The target is a DUF3515 family protein from Streptomyces, or possibly one domain of it. Its site consists of strands, their neighbouring loops and a little helix.

Target sequence: MGGTADARPEPDPSGEEARHCRALHVALPDVVNGAKRRAGGRGSEFSASWGRPSVVLRCGVGRPLVAAEGHKSYDPYAPTVEIDDVEWLLEPQRDGSVRCTTSKRRAWVEVTVPKEYMGEAGGISLLTDLADAVKKTVPFGYI

Starting minibinder, our first incumbent: SKENSQRQQMAVALAMLKAEQEDEWRNFFKSLGKKLISGELSEDEIMDELEKFIKKNLPGFSDVEFDFTDEEKEKLFHLFKRLA

The predicted pose of the binder on its target:
């Protein structure tokens, strides 16, 4: 009996972003944070998950509102981290999870880390396991 | 070092998450903002207080050598003033 599944629709990127997301899907590791990748469902080329409770990756999610200039939620001071040359915008969620979305890259890659992994050293460090795949497939740039 | 910078960024991100979830962290951040606005503490003293609180309350980061850039400090001061 796991945690709550993400009810949001599968991402539906197009054009260049979709090409990067497909390449990312192929490059993703079998293991993140010591947990095996879970089998994907039909049409899951833009998502992946590891473990239970799941670390969930979604590629092509769109610009986070906190990064959208002109939007009332825009926050140029939102926290970011850089791990192995990949910068992530961090959005704490009400349920204690953290959404991490790539910054300054040609695809919006979102990784949600469940609260159960937010231990003393912080579960965000698991993003180290994804850095190579992102660097190989999602170049620097702005969408 | 690059590893130390990553750990520093992680510690700050966790602190911000805790400030959204826990009264003690929220009140601490608000207190820093008030003292910065009033001038009771200098910018350097604000940073010293932040570092001490993080090291005390996030033991996995007690050995981090904090070295904030001017840009990082500006972001934190803006956040503290906003929360105060």
């Amino acid at each position: 009996m796991g945690g709550t599944a993400d009810a949001r629709p599968e991402p539906d990127p197009s054009g260049e972003e979709a090409r990067h997301c497909r390449a990312l899907h192929v490059a993703l590791p079998d293991v993140v944070n010591g947990a095996k990748r879970r089998a994907g469902g039909r049409g899951s080329e833009f998502s992946a998950s590891w473990g239970r409770p799941s670390v969930v990756l979604r590629c092509g999610v769109g610009r986070p509102l906190v990064a959208a200039e002109g939007h009332k939620s825009y926050d140029p001071y939102a926290p970011t981290v850089e791990i192995d040359d990949v910068e992530w915008l961090l959005e704490p969620q009400r349920d204690g999870s953290v959404r991490c979305t790539t910054s300054k890259r040609r695809a919006w890659v979102e990784v949600t880390v469940p609260k159960e992994y937010m231990g003393e050293a912080g579960g965000i460090s698991l993003l180290t396991d994804l850095a190579d795949a992102v660097k190989k497939t999602v170049p620097f740039g702005y969408i | 070092s690059k590893e130390n910078s990553q750990r520093q960024q992680m510690a700050v991100a966790l602190a911000m998450l805790k400030a959204e979830q826990e009264d003690e962290w929220r009140n601490f951040f608000k207190s820093l903002g008030k003292k910065l606005i009033s001038g009771e503490l200098s910018e350097d003293e604000i940073m010293d207080e932040l570092e001490k609180f993080i090291k005390k309350n996030l033991p996995g980061f007690s050995d981090v050598e904090f070295d904030f850039t001017d840009e990082e400090k500006e972001k934190l001061f803006h956040l503290f003033k906003r929360l105060a």

All structures and outcomes here are computed predictions, untested by experiment. Edits always name binder residues.

Problem: Would A13R/F61L bind less well than the incumbent?

Solution: Yes, less well, the prediction says. A13 in helix 1 grazes target L90, and loop residue F61 grazes target E120. Arginine may be too large for alanine's place, but the variant has no reliable pose to show this.

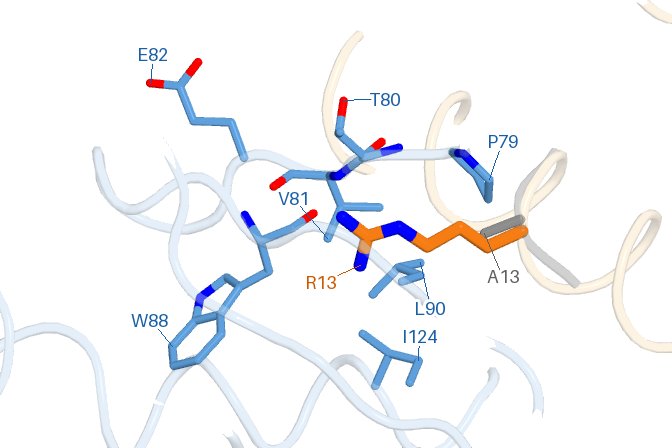
A13R laid onto the earlier pose near target V81 and L90, with the old side chain gray, the new orange and the target blue. Throughout, dashed lines are the polar contacts of just the one model drawn; the text follows the consensus of the predictions, so the two can differ.

Problem: Does P59H/H78V give the target a stronger partner?

Solution: No, a weaker one is predicted. Loop residue P59 rests on target E120, and H78 in helix 4 on target Y77. Removing both rings may cost packing, though the variant's placement is uncertain.

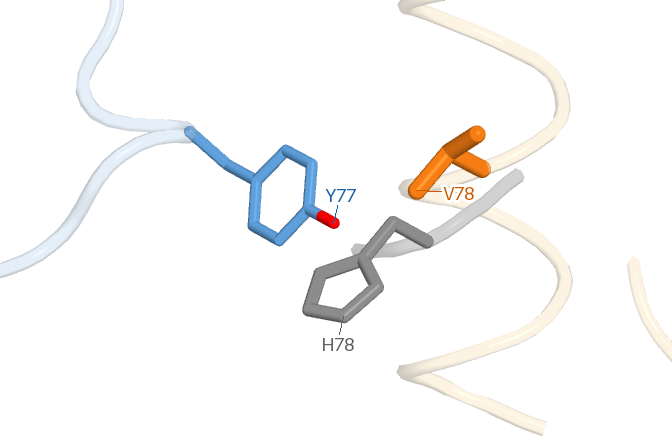
H78V beside target Y77.

Problem: Consider Q6Y/Q9H/K75M. Does it raise, lower or preserve binding?

Solution: It lowers predicted binding. Binder Q6 skims target E82 to D84, Q9 lies against V81 and hydrogen-bonds to E82's backbone, and K75 leans on Y77. Without a credible new pose, no edit can be singled out.

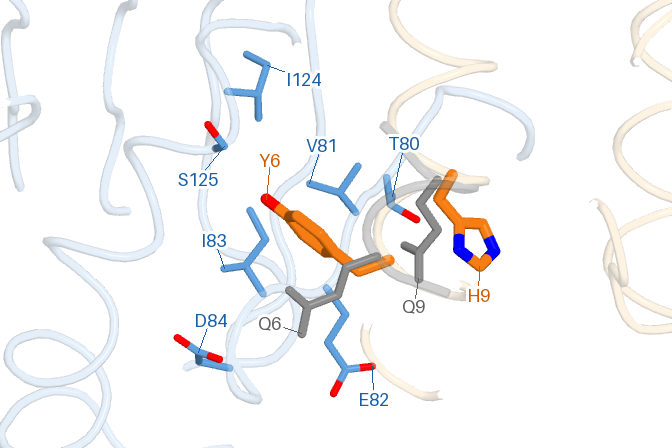
Q6Y/Q9H laid onto the earlier pose along target V81 to D84.

Problem: Would swapping to G60N/K75Y improve our hit?

Solution: No, a setback is expected. Loop residue G60 only brushes target E120. Tyrosine might suit target Y77 less well than flexible K75 does, but no dependable pose emerges.

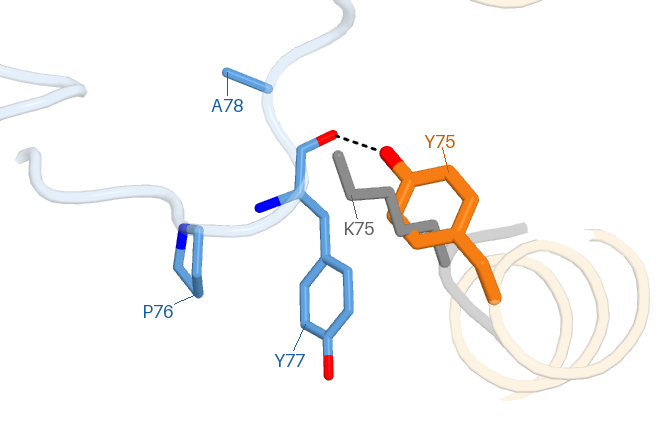
K75Y near target P76, Y77 and A78.

Problem: Is Q6R/M16Y/H78R neutral for binding?

Solution: No, it is predicted to be detrimental. Binder M16 and H78 sit against target P79 and Y77. Arginine at 6 could in principle pair with target E82 or D84, yet the variant finds no convincing placement.

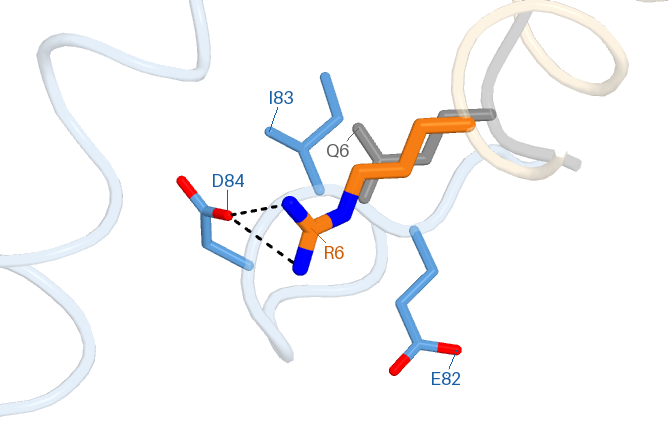
Q6R near target E82, I83 and D84.

Problem: Would A13I/F61Y bind less well?

Solution: Yes, less well in the prediction. The light contacts with target L90 and E120 give way to an uncertain pose. Even a hydrophobic replacement for A13 may crowd the interface, though F61Y could also be responsible.

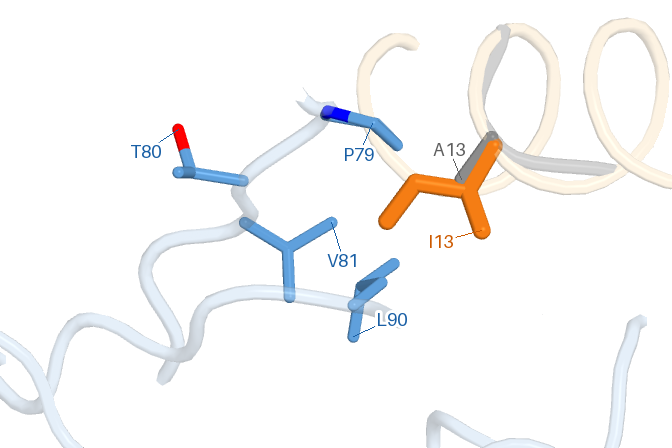
A13I laid onto the earlier pose near target V81 and L90.

Problem: Does A13F/L17R/P59Y make a stronger partner?

Solution: No, a weaker one is expected. Binder L17 nestles against target P92 and V98, a nonpolar patch that plausibly disfavors arginine's charge. Positions 13 and 59 also grow, and no trustworthy pose separates these effects.

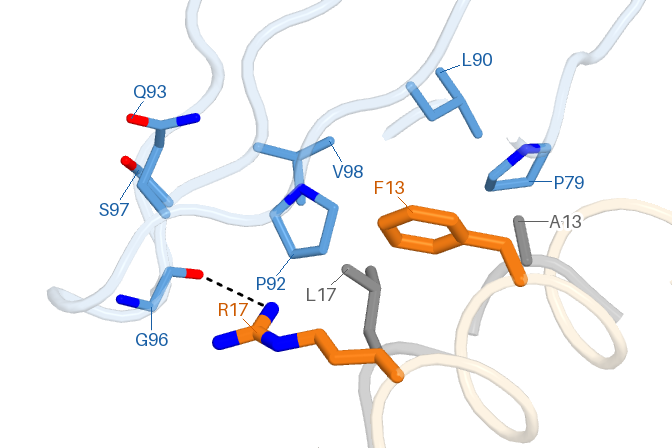
L17R/A13F near target L90, P92 and V98.

Problem: Consider Q6E/D70K/L76A. Does it raise, lower or preserve binding?

Solution: It raises predicted binding greatly and becomes the incumbent. Where Q6 only skimmed the target, E6 hydrogen-bonds to D84's backbone, despite their like charges. Positions 70 and 76 in helix 4 make no lasting target contact before or after. Binder L17 gains packing on L90, Q21 on P92, and K75 bonds to A78's backbone. The whole binder may sit better, but credit belongs to the trio.

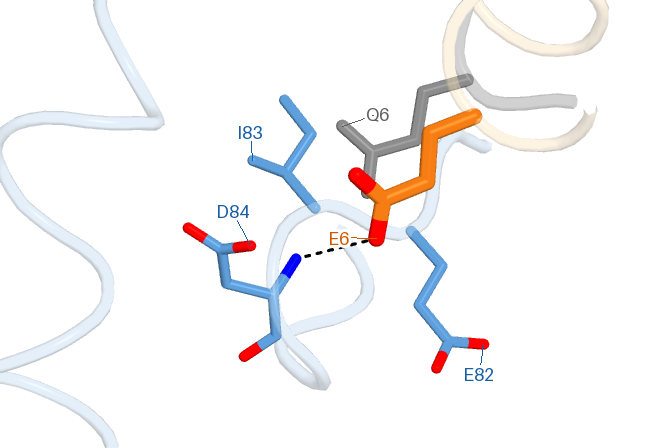
Q6E beside target E82, I83 and D84.

Problem: Would swapping to L14D/Q21Y/P59N improve our hit?

Solution: No, a predicted setback. Y21 keeps target P92, adds G96 and bonds to S97's backbone. However, D14 gives up leucine's packing on target G122, barely reaching I124, and N59 leaves E120. Binder L17 loses L90, and K75 its bond to A78. These losses apparently outweigh the gains.

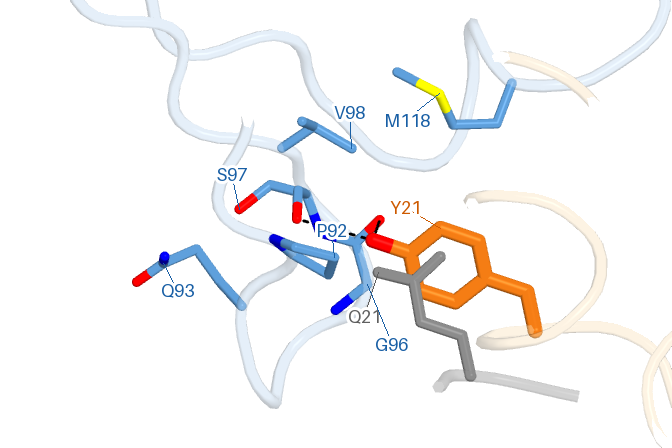
Q21Y near target P92, G96 and S97.

Problem: Is Q9H/L14S neutral for binding?

Solution: Yes, about neutral as predicted, so the incumbent stays. H9 loses glutamine's bond to target E82, while S14 trades packing on G122 for packing and a backbone hydrogen bond at A121. Binder A13, L17 and K18 gain contacts with V81, I124 and G119, respectively, which may compensate.

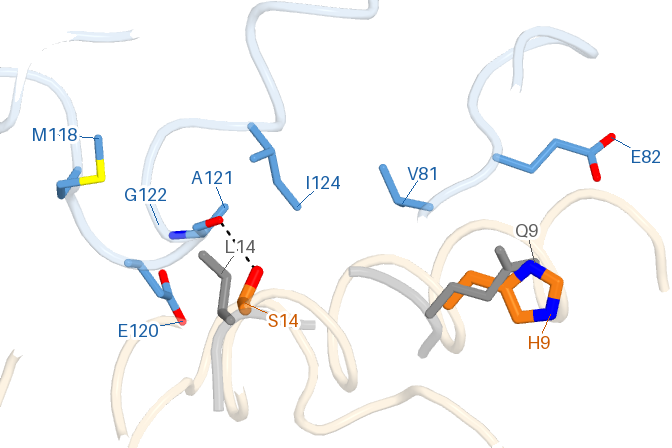
L14S/Q9H near target V81, E82, A121 and G122.

Problem: Would E6I/A13L/L58N bind less well?

Solution: Yes, far less well by prediction, with no reliable pose. Isoleucine's side chain cannot reproduce E6's hydrogen bond to target D84, and loop residue L58 had rested on E120. A13, lightly touching target P79 to V81 and L90, again may lack room to grow.

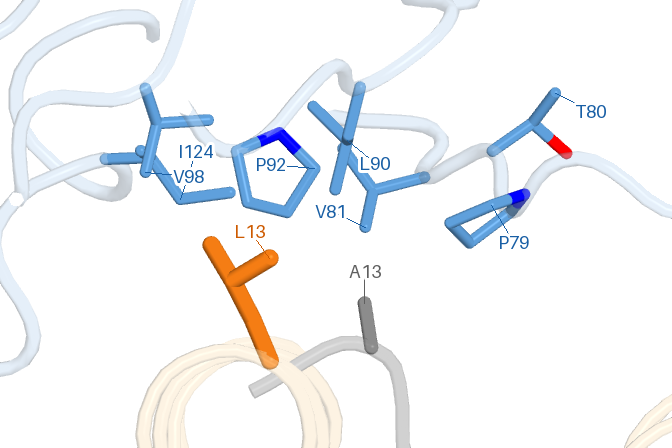
A13L among target P79, V81 and L90.

Problem: Does G60A/F77L make a stronger partner?

Solution: Yes, a stronger one is predicted, and it becomes the incumbent. Neither binder position, in the loop or in helix 4, steadily touches the target before or after, so contacts don't explain the gain. Alanine might stiffen the loop.

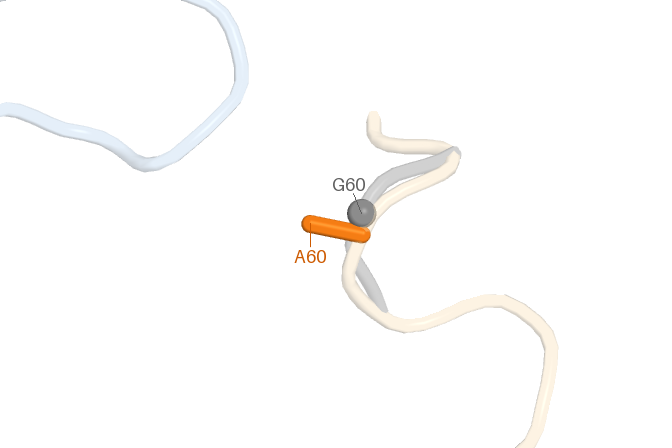
G60A, with no target residue close enough to draw.

Problem: Consider E6N/L17Q/L58Y. Does it raise, lower or preserve binding?

Solution: It lowers predicted binding sharply. Polar Q17 abandons leucine's patch of target L90, P92 and V98 and merely grazes G96, while Y58 leaves E120. N6 removes the like charge near target D84 but scarcely touches E82 and I83. The binder shifts: L14 gains M118, but K2's salt bridge to D85, Q9's bond to E82 and M10's packing on I83 disappear. Losing a hydrophobic anchor plausibly contributes.

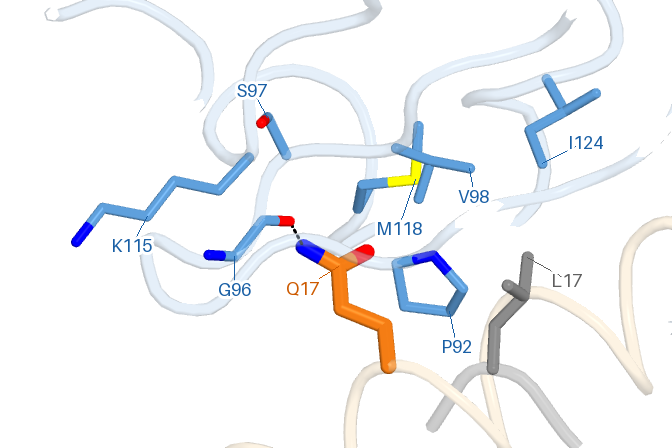
L17Q near target P92, G96 and V98.

Problem: Would swapping to M10H/D48S improve our hit?

Solution: Yes, a predicted improvement, and our new incumbent. H10 keeps methionine's packing on target V81, I83 and I124 and adds a hydrogen bond to E82's backbone. A ring that both packs and bonds seems suited to this strand, although D48S, in helix 3 without steady target contact, may contribute.

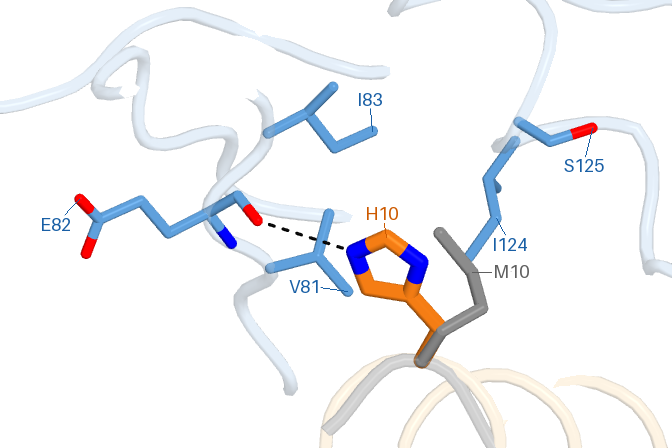
M10H among target V81, E82, I83 and I124.

Problem: Is Q9W/L58Y neutral for binding?

Solution: No, it is predicted to be highly detrimental. Binder Q9 fits against target V81 and bonds to E82, while L58 rests on E120. The larger aromatic rings may not fit, but the pose is too uncertain to tell.

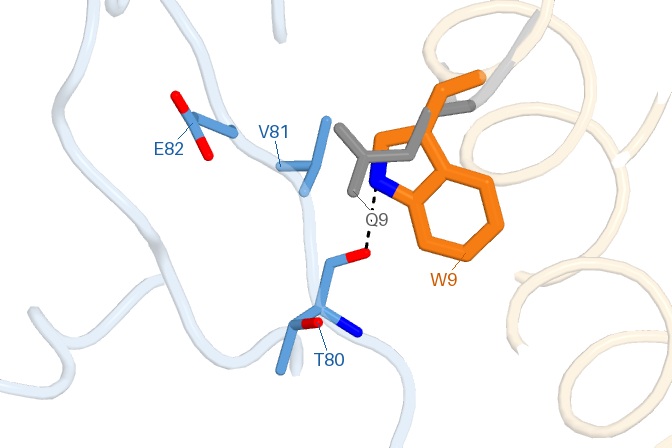
Q9W near target T80, V81 and E82.

Problem: Would M16V/A60F/E74S bind less well?

Solution: Yes, far less well in the prediction. V16 still packs on target P79, and S74 drops a faint contact with Y77. F60 packs on target A121, where alanine only brushed E120, and perhaps displaces binder F61, which loses A121. Binder H10 gains S125 and R82 forms a salt bridge with D75, but the backbone bonds from H10 to E82 and Q21 to S97 vanish, possibly at greater cost.

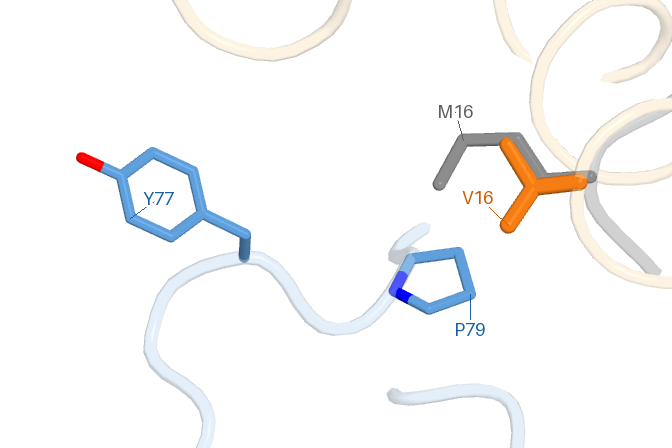
M16V near target Y77 and P79.

The best design comes from trial 14 and carries Q6E/M10H/D48S/G60A/D70K/L76A/F77L. It is predicted to bind far better than the start, with a confidently modelled interface.

Final sequence: SKENSERQQHAVALAMLKAEQEDEWRNFFKSLGKKLISGELSEDEIMSELEKFIKKNLPAFSDVEFDFTKEEKEKALHLFKRLA

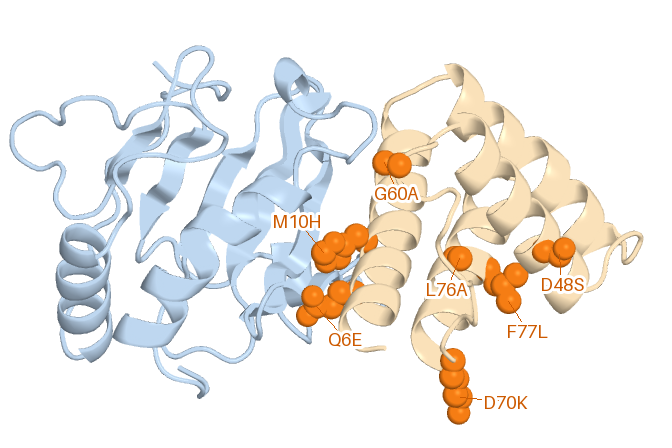
The final complex, with the target pale blue, the binder pale orange and changed side chains as orange spheres.

What does this target want? The predictions favor a helix 1 that combines packing with hydrogen bonds to the target's backbone. Binder Q9 and H10 pack on V81 and bond to E82, while Q21 bonds to Q93, G96 and S97. Nonpolar L17 covers target L90, P92 and V98, and M16 covers P79. Binder K2 supplies a positive charge for D85, and glutamate is tolerated at 6 despite nearby D84. Leucine at 14 packs on target A121 and G122, though serine is tolerated alongside Q9H.

Beyond that helix, the predictions favor binder L58, P59 and F61 against target E120 and A121, and K75 and H78 against Y77, with lysine also bonding to A78 and T80. They disfavor enlarging A13, putting polar or charged residues at 17, and placing tryptophan at 9, tyrosine at 58 or phenylalanine at 60. Every edit came with others, so each of these preferences remains an inference.